User: Which surface of the target, the methylated-DNA–protein-cysteine S-methyltransferase from Gulosibacter, does this nanobody cover? These are the two starting sequences.
Target: MTELTWQSHPTPIGELEIAATDRGIALVAFGRTEAERKLRMHPELRLATEPDARAQAHLQLAARQIDEYFARERREFSVPLDLLGTTGFLALAQQTLARIPYGETVSYGELAEMTGHPRAARAAGTACATNPLPILRPCHRVVRADGSLGQYGGTPAVKRFLLELEGGA
Starting nanobody: EVQLVESGGGLVQAGGSLRLSCAASGSTSNIFAMGWYRQAPGKQRVVVASIIYNGSLYYSNSVKGRFTISRDNAKNTVYLQMNSLKPEDTAVYYCWLYDFSASSYWGQGTQVTVSS

This is the structural model for those sequences.
């Protein structure tokens, strides 16, 4: 049983719901409805009845780094992440997202190649759609081969905003 | 199509106040966010404050506690009250509207100059 400390954090594109364990940030969601849906996907998790000091420290660090990112003062995140013991191809692809540089994009096929599984583009798309840590693990940088946005857990407006933030330098 | 009309910029002494306003007209039924960006000479345009469709507010750390954004939904007008102005607030301020179709609309910009 893993306890989550949960906090809302304002951004230019709306509230982020951010949840942490004592090991790091475990979930990021665009709004409360998405956060509740992500929590239901993880029945091993429960909301902490009391704030955990280590989880609060992770949340404070994440909030600061997110503010710096939207101010165009940060391009990479160093806040600890808790991957909740995830394994398999989805976890591999989600971990591989961090290798996509700020201001660049790759296709779903290119992400699959980066994992060492070049034929797994559809599964790479699933990994992006189910990414528990958007922004911190940059699934917004994965697009279709023709440059169109493709599927995303948030809205197309949010994905486009993040791409333009990174590319408009 | 959306048009944004800004007003309220000018020259002010440090510690002073200004109020910016921006009226949106045209196809305004699909607004995701409205807000203000600024661009200092030689710098990138960056967000100052925004209000999203559900009323949530955002302020950059450099303006928290000094600036207040508000919106009159009936008029599709957004305001930026800027208090305790500093020389580093000197910039062109742009009204921004972002719709659910991921289109950005920008005003022409209004100069704010804060003298020391």
């Amino acid at each position: 049983m893993t306890e989550l400390t949960w906090q809302s954090h304002p951004t230019p594109i709306g509230e982020l719901e951010i949840a942490a364990t004592d090991r790091g940030i475990a979930l990021v969601a665009f709004g409360r409805t998405e956060a509740e849906r992500k929590l239901r996907m993880h029945p091993e998790l429960r909301l902490a009845t009391e704030p955990d000091a280590r989880a609060q420290a992770h949340l404070q660090l994440a909030a600061r780094q997110i503010d710096e990112y939207f101010a165009r003062e940060r391009r990479e995140f160093s806040v600890p992440l808790d991957l909740l013991g995830t394994t398999g191809f989805l976890a591999l692809a989600q971990q591989t997202l961090a290798r996509i540089p700020y201001g660049e994009t790759v296709s779903y096929g290119e992400l699959a190649e980066m994992t060492g599984h070049p034929r797994a583009a559809r599964a790479a798309g699933t990994a992006c759609a189910t990414n528990p840590l958007p922004i911190l693990r940059p699934c917004h940088r994965v697009v279709r081969a023709d440059g169109s946005l493709g599927q995303y857990g948030g809205t197309p407006a949010v994905k486009r905003f993040l791409l333009e933030l990174e590319g408009g330098a | 199509e959306v048009q944004l009309v800004e007003s309220g910029g000018g020259l002010v002494q440090a510690g002073g106040s200004l109020r910016l306003s921006c009226a949106a007209s045209g196809s305004t039924s699909n607004i995701f966010a409205m807000g203000w960006y600024r661009q200092a000479p030689g710098k990138q345009r960056v967000v100052v404050a925004s209000i999203i469709y559900n009323g949530s507010l955002y302020y950059s750390n450099s303006v928290k506690g000094r600036f207040t954004i508000s919106r009159d939904n009936a008029k599709n007008t957004v305001y930026l009250q800027m208090n305790s102005l500093k020389p580093e607030d000197t910039a062109v301020y742009y009204c921004w509207l972002y719709d659910f179709s991921a289109s950005s609309y920008w005003g022409q910009g209004t100069q704010v100059t804060v003298s020391s």

Advisor: It covers two neighbouring patches. One is the stretch P10 to E15, mostly small or greasy residues ending in an acid. The other is a helical stretch from P156 to E164, where A157 and F161 offer a hydrophobic face beside the charged R160 and E164. D67 and R72 lie at the edge. On the binder, CDR2 sits mainly over the first patch and CDR3 over the second, while F32 in CDR1 packs against the target's I13. Structures and binding outcomes here are all computed, not measured in any experiment.

User: Take I52T, in CDR2. Does it increase, decrease or leave unchanged the binding to the target?

Advisor: Increased, by prediction, so T52 is carried forward into the incumbent. I52 packs on the target's I13 and G14; T52 keeps only I13. Nearby, the binder's S56 gains a hydrogen bond to the target's E15, while Y58 loses its contact with P10. The new polar contact may outweigh the lost greasy ones.

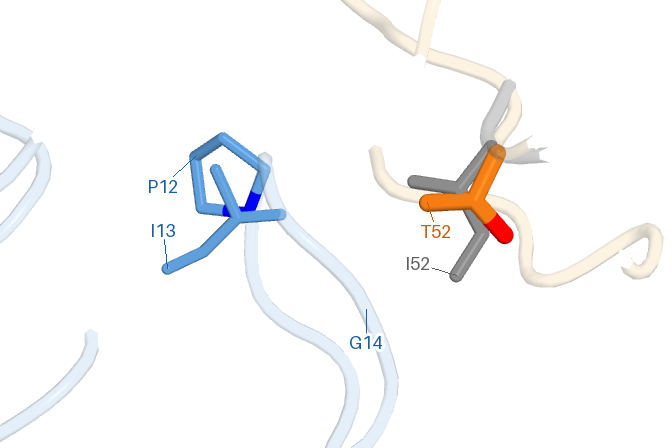
Close-up of I52T, with the old side chain in gray, the new one in orange and the target's P12, I13 and G14 in blue. Dashes in these pictures mark polar contacts in a single prediction; the discussion ignores those that don't recur across predictions.

User: Could I trouble you to assess whether S56K makes the incumbent a better or a worse binder?

Advisor: A far worse binder, according to the model, so S56 stays. S56 hydrogen-bonds to the target's E15 and packs on G14 and E15. K56 still lies against E15, but the hydrogen bond is gone, and the binder's T52 loses I13. Opposite charges might be expected to help here, yet no salt bridge is predicted. The contacts don't fully explain so large a drop.

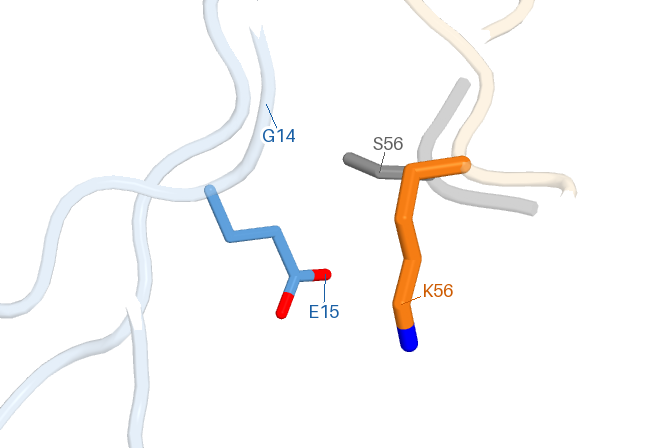
Close-up of S56K beside the target's G14 and E15.

User: What's the binding outcome of Y58R, also in CDR2?

Advisor: A large reduction is predicted, and Y58 stays. Its ring packs on the target's T11 and P12. With R58 the model can't place the binder reliably, so there are no new contacts to read. A charged, flexible chain is probably a poor substitute for an aromatic ring on this largely uncharged surface.

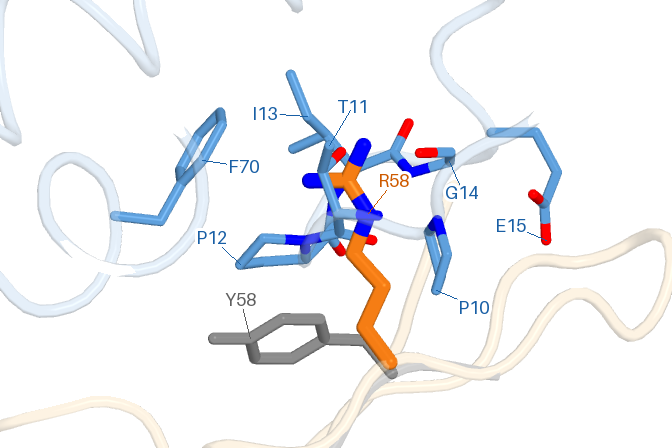
Close-up of Y58R, laid onto the earlier pose, near the target's P10, T11, P12, I13, G14, E15 and F70.

User: Now a triple mutant: S50L and S56K in CDR2, with A102V in CDR3. How would you classify its effect on binding?

Advisor: Decreased, and by a wide margin in the prediction; the incumbent is unchanged. S50 hydrogen-bonds to the backbone of the target's P12, S56 bonds to E15, and A102 packs on A157 and R160. The mutant has no dependable pose. S56K alone is already predicted to be far worse, so S50L and A102V can't be judged from this result.

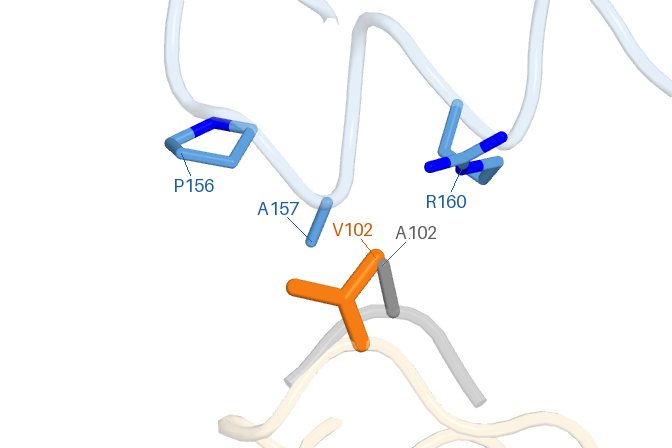
Close-up of A102V, laid onto the earlier pose, near the target's P156, A157 and R160.

User: Would Y58F together with A102L give a better or a worse binder?

Advisor: Neither; the predicted binding stays comparable, and the incumbent is kept. F58 still packs on the target's T11 and P12 and adds P10. L102 keeps A157 and R160 and adds P156. The binder's S104 gains a hydrogen bond to E164, while S56 loses its packing on E15. Tyrosine's hydroxyl may matter little at 58, though the paired mutation could mask a cost.

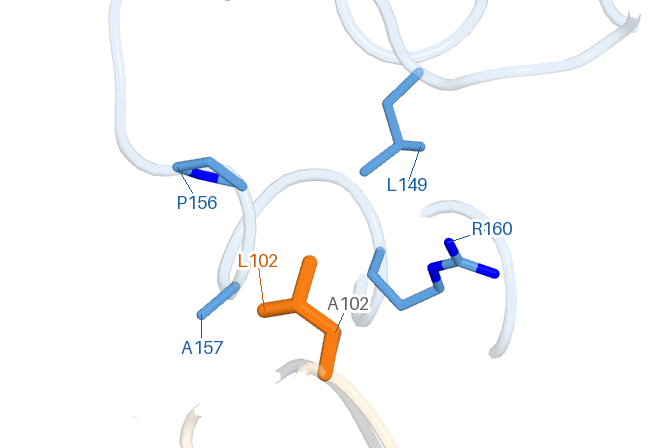
Close-up of A102L beside the target's L149, P156, A157 and R160.

User: What's the outcome for Y98D with S104R, both in CDR3?

Advisor: A steep reduction, as modelled, so neither mutation is kept. Y98 packs on the target's A157 and F161 and hydrogen-bonds to their backbone; S104 only grazes E164. The mutant can't be positioned with confidence. An acid at 98 probably suits that hydrophobic pair badly, but the two mutations aren't separated.

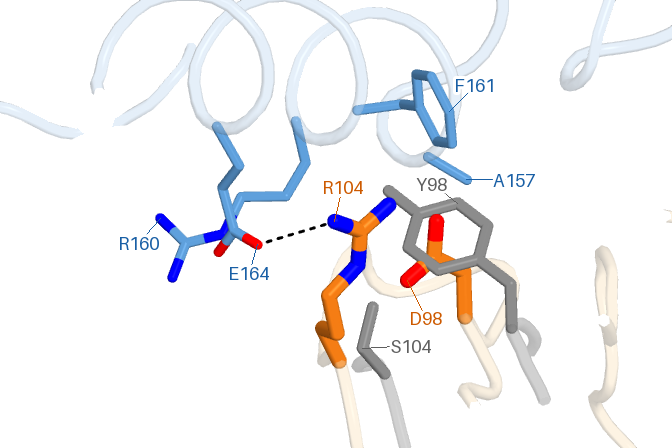
Close-up of Y98D and S104R near the target's A157, R160, F161 and E164.

User: And S56T, L57V and Y98F together: increased, decreased or unchanged?

Advisor: Decreased, on the model's ranking, and the incumbent stands. T56 still packs on the target's G14 and E15 but lacks the hydrogen bond to E15. V57 skims P10 just as L57 does. F98 packs on A157, R160 and F161 without tyrosine's hydrogen bonds, while S104 gains one to E164. The lost hydrogen bonds may account for the drop, but no single mutation can be blamed.

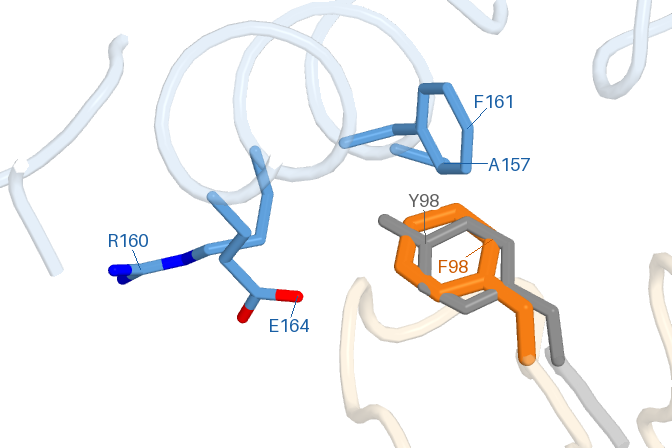
Close-up of Y98F beside the target's A157, R160, F161 and E164.

User: Consider T52A, N54D and S56T, all in CDR2. Better or worse than the incumbent?

Advisor: A better binder, the model predicts, and all three mutations are carried forward. A52 still packs on the target's I13. N54 has no steady contact, whereas D54 hydrogen-bonds to the backbone of E15. T56 bonds to both the backbone and side chain of E15 and packs on P10 and G14. The added hydrogen bonds plausibly help, though the gain belongs to the trio.

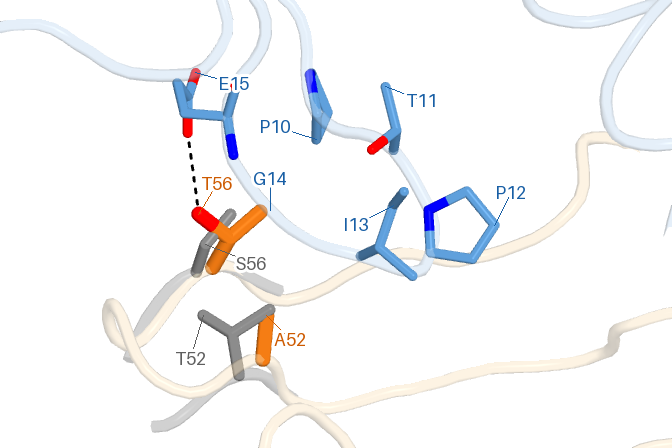
Close-up of S56T and T52A beside the target's P10, T11, P12, I13, G14 and E15.

User: What happens to binding with F32Y in CDR1 and Y98L in CDR3?

Advisor: An improvement is predicted, and both mutations join the incumbent. Y32 keeps F32's packing on the target's I13 and A157, adds V158, and hydrogen-bonds to the backbone of I13. L98 still packs on A157 and F161 but gives up Y98's hydrogen bonds. Elsewhere, the binder's A102 gains contact with P156 and a hydrogen bond from its own backbone to R160. The new bonds may offset those lost at 98; the pair shares the credit.

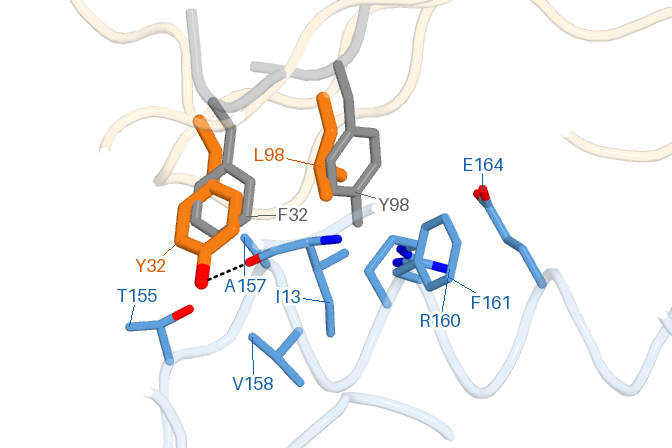
Close-up of F32Y and Y98L near the target's I13, T155, A157, V158, R160, F161 and E164.

User: How would you classify T56R?

Advisor: Decreased, in the predicted ranking, so T56 stays. R56 forms a salt bridge with the target's E15, but T56's packing on P10 and G14 and its hydrogen bond to the E15 backbone disappear. The binder's D54 also loses its bond to that backbone. One charge pair apparently doesn't repay those losses.

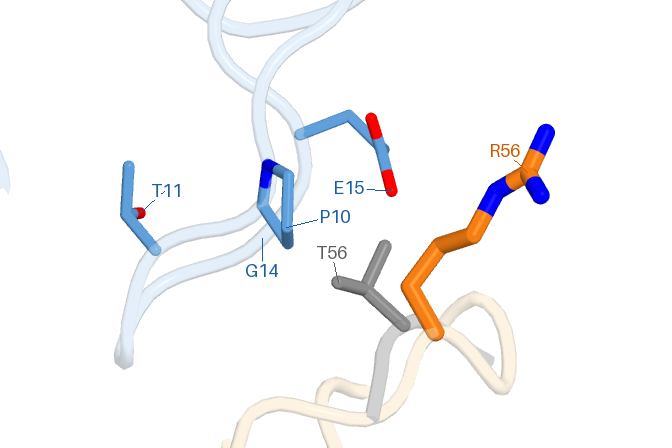
Close-up of T56R beside the target's P10, T11, G14 and E15.

User: Could you assess S50T, L98F and D99R as a set?

Advisor: A worse binder, by the model's estimate; none is adopted. T50 packs on the target's P12 but loses S50's hydrogen bond to its backbone. F98 touches A157 and F161 as L98 does, and residue 99 only brushes A157 either way. The binder's A102 loses P156 and its backbone bond to R160. Fewer hydrogen bonds may be the reason, but the three mutations can't be untangled.

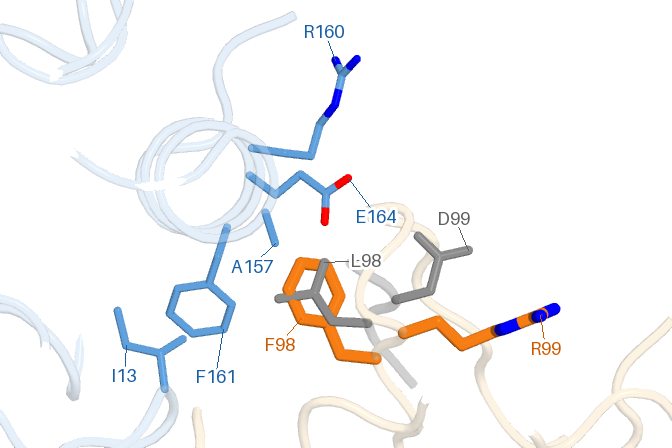
Close-up of L98F and D99R near the target's I13, A157, R160, F161 and E164.

User: What's the effect of Y32R plus S50D?

Advisor: A severe reduction, in computed terms, and the incumbent holds. Y32 packs on the target's I13, A157 and V158 and bonds to the I13 backbone; S50 bonds to the P12 backbone. The model finds no trustworthy placement for the mutant. Charge probably fits poorly among these greasy neighbours, though either mutation could be responsible.

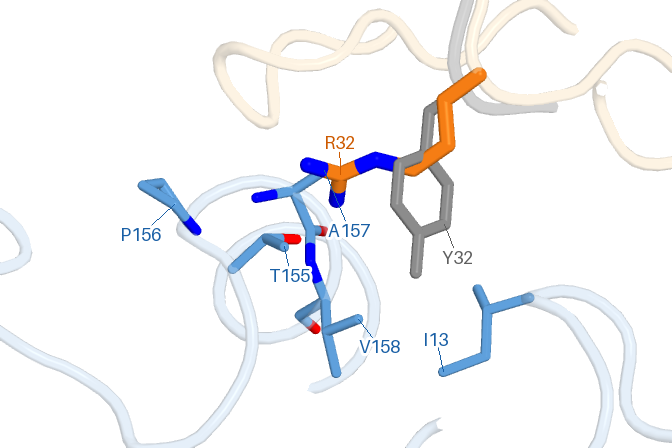
Close-up of Y32R, laid onto the earlier pose, near the target's I13, T155, P156, A157 and V158.

User: And Y32F, L57I and F100R: does predicted binding rise, fall or hold?

Advisor: Unchanged, or close to it, in the prediction, so the incumbent remains. F32 keeps all of Y32's packing on the target's I13, A157 and V158 but loses the hydrogen bond to I13. I57 still just reaches P10, and R100 lightly touches P156 and A157. The ring's packing may matter more than its hydroxyl, unless another mutation compensates.

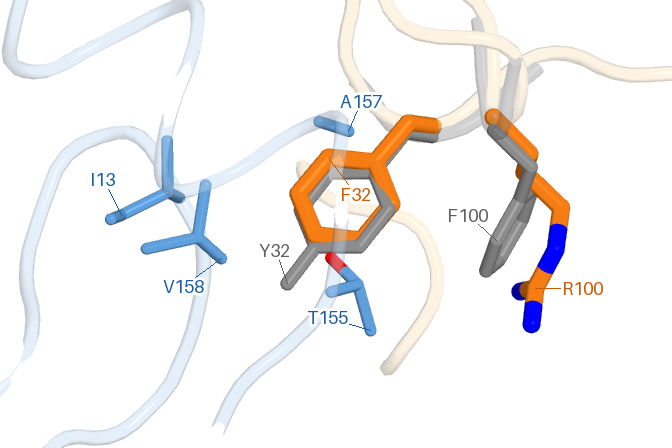
Close-up of Y32F and F100R beside the target's I13, T155, A157 and V158.

User: Would Y32S with A52F be better or worse?

Advisor: Far worse, the model suggests, and neither is kept. The binder settles in a different pose. S32 merely grazes the target's F70 and A71, while F52 packs on P12, F161 and L165 instead of I13. Serine is too small to replace the ring's packing, and bulky F52 may not fit the original arrangement; the pair leaves their shares open.

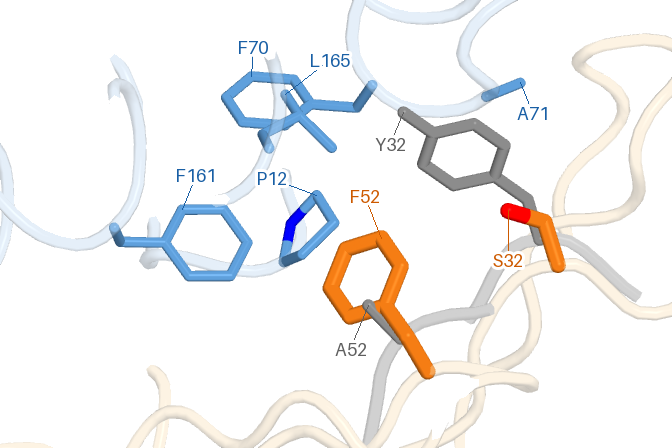
Close-up of Y32S and A52F, with the old binder laid onto the new pose, near the target's P12, F70, A71, F161 and L165.

User: What's the outcome of Y58M with W96M?

Advisor: A major reduction is predicted, so both aromatics stay. Y58 packs on the target's T11 and P12, and W96 on F161. No pose of the mutant is reliable. Losing two aromatic rings at once is a likely cause, but their separate costs are unknown.

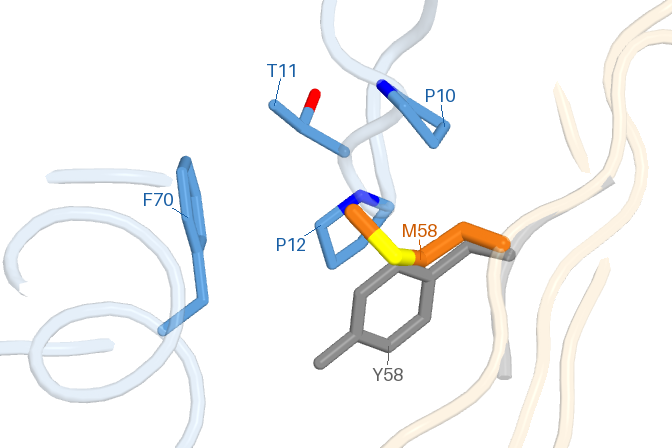
Close-up of Y58M, laid onto the earlier pose, near the target's P10, T11, P12 and F70.

User: Which design comes out on top overall?

Advisor: The one with F32Y, I52A, N54D, S56T and Y98L relative to the start. It is predicted to bind far better than the starting nanobody.
Final nanobody: EVQLVESGGGLVQAGGSLRLSCAASGSTSNIYAMGWYRQAPGKQRVVVASIAYDGTLYYSNSVKGRFTISRDNAKNTVYLQMNSLKPEDTAVYYCWLLDFSASSYWGQGTQVTVSS

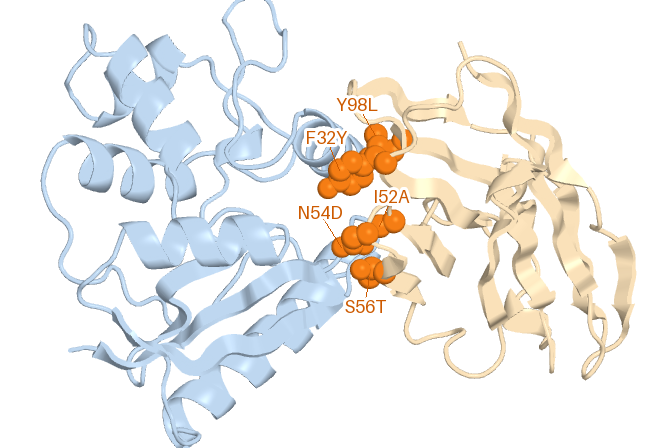
The whole final complex, with the target in pale blue, the binder in pale orange and the side chains that differ from the start as orange spheres.

User: So what does this target want from a binder?

Advisor: Over the target's P10 to P12, the predictions favor an aromatic at 58: Y and F look similar, while R fails alone and M fails alongside W96M. Around I13, they favor an aromatic at 32 and a small residue at 52. R or S at 32, and F at 52, appear only in losing pairs.

Near E15, a small hydroxyl residue at 56 is favored, with D54 as a likely helper. Avoid K or R at 56: each is predicted to be worse on its own, despite the acid nearby. Keep S50 for its bond to P12; L, T and D there occur only in losing combinations.

Against A157 and F161, position 98 wants an uncharged, hydrophobic side chain. L sits in the best design, F only in weaker sets, and D in a failed pair. W96 on F161 is worth keeping, though it is tested only alongside Y58M. A small A102 suits the P156 and R160 edge, and the larger L brings no clear gain.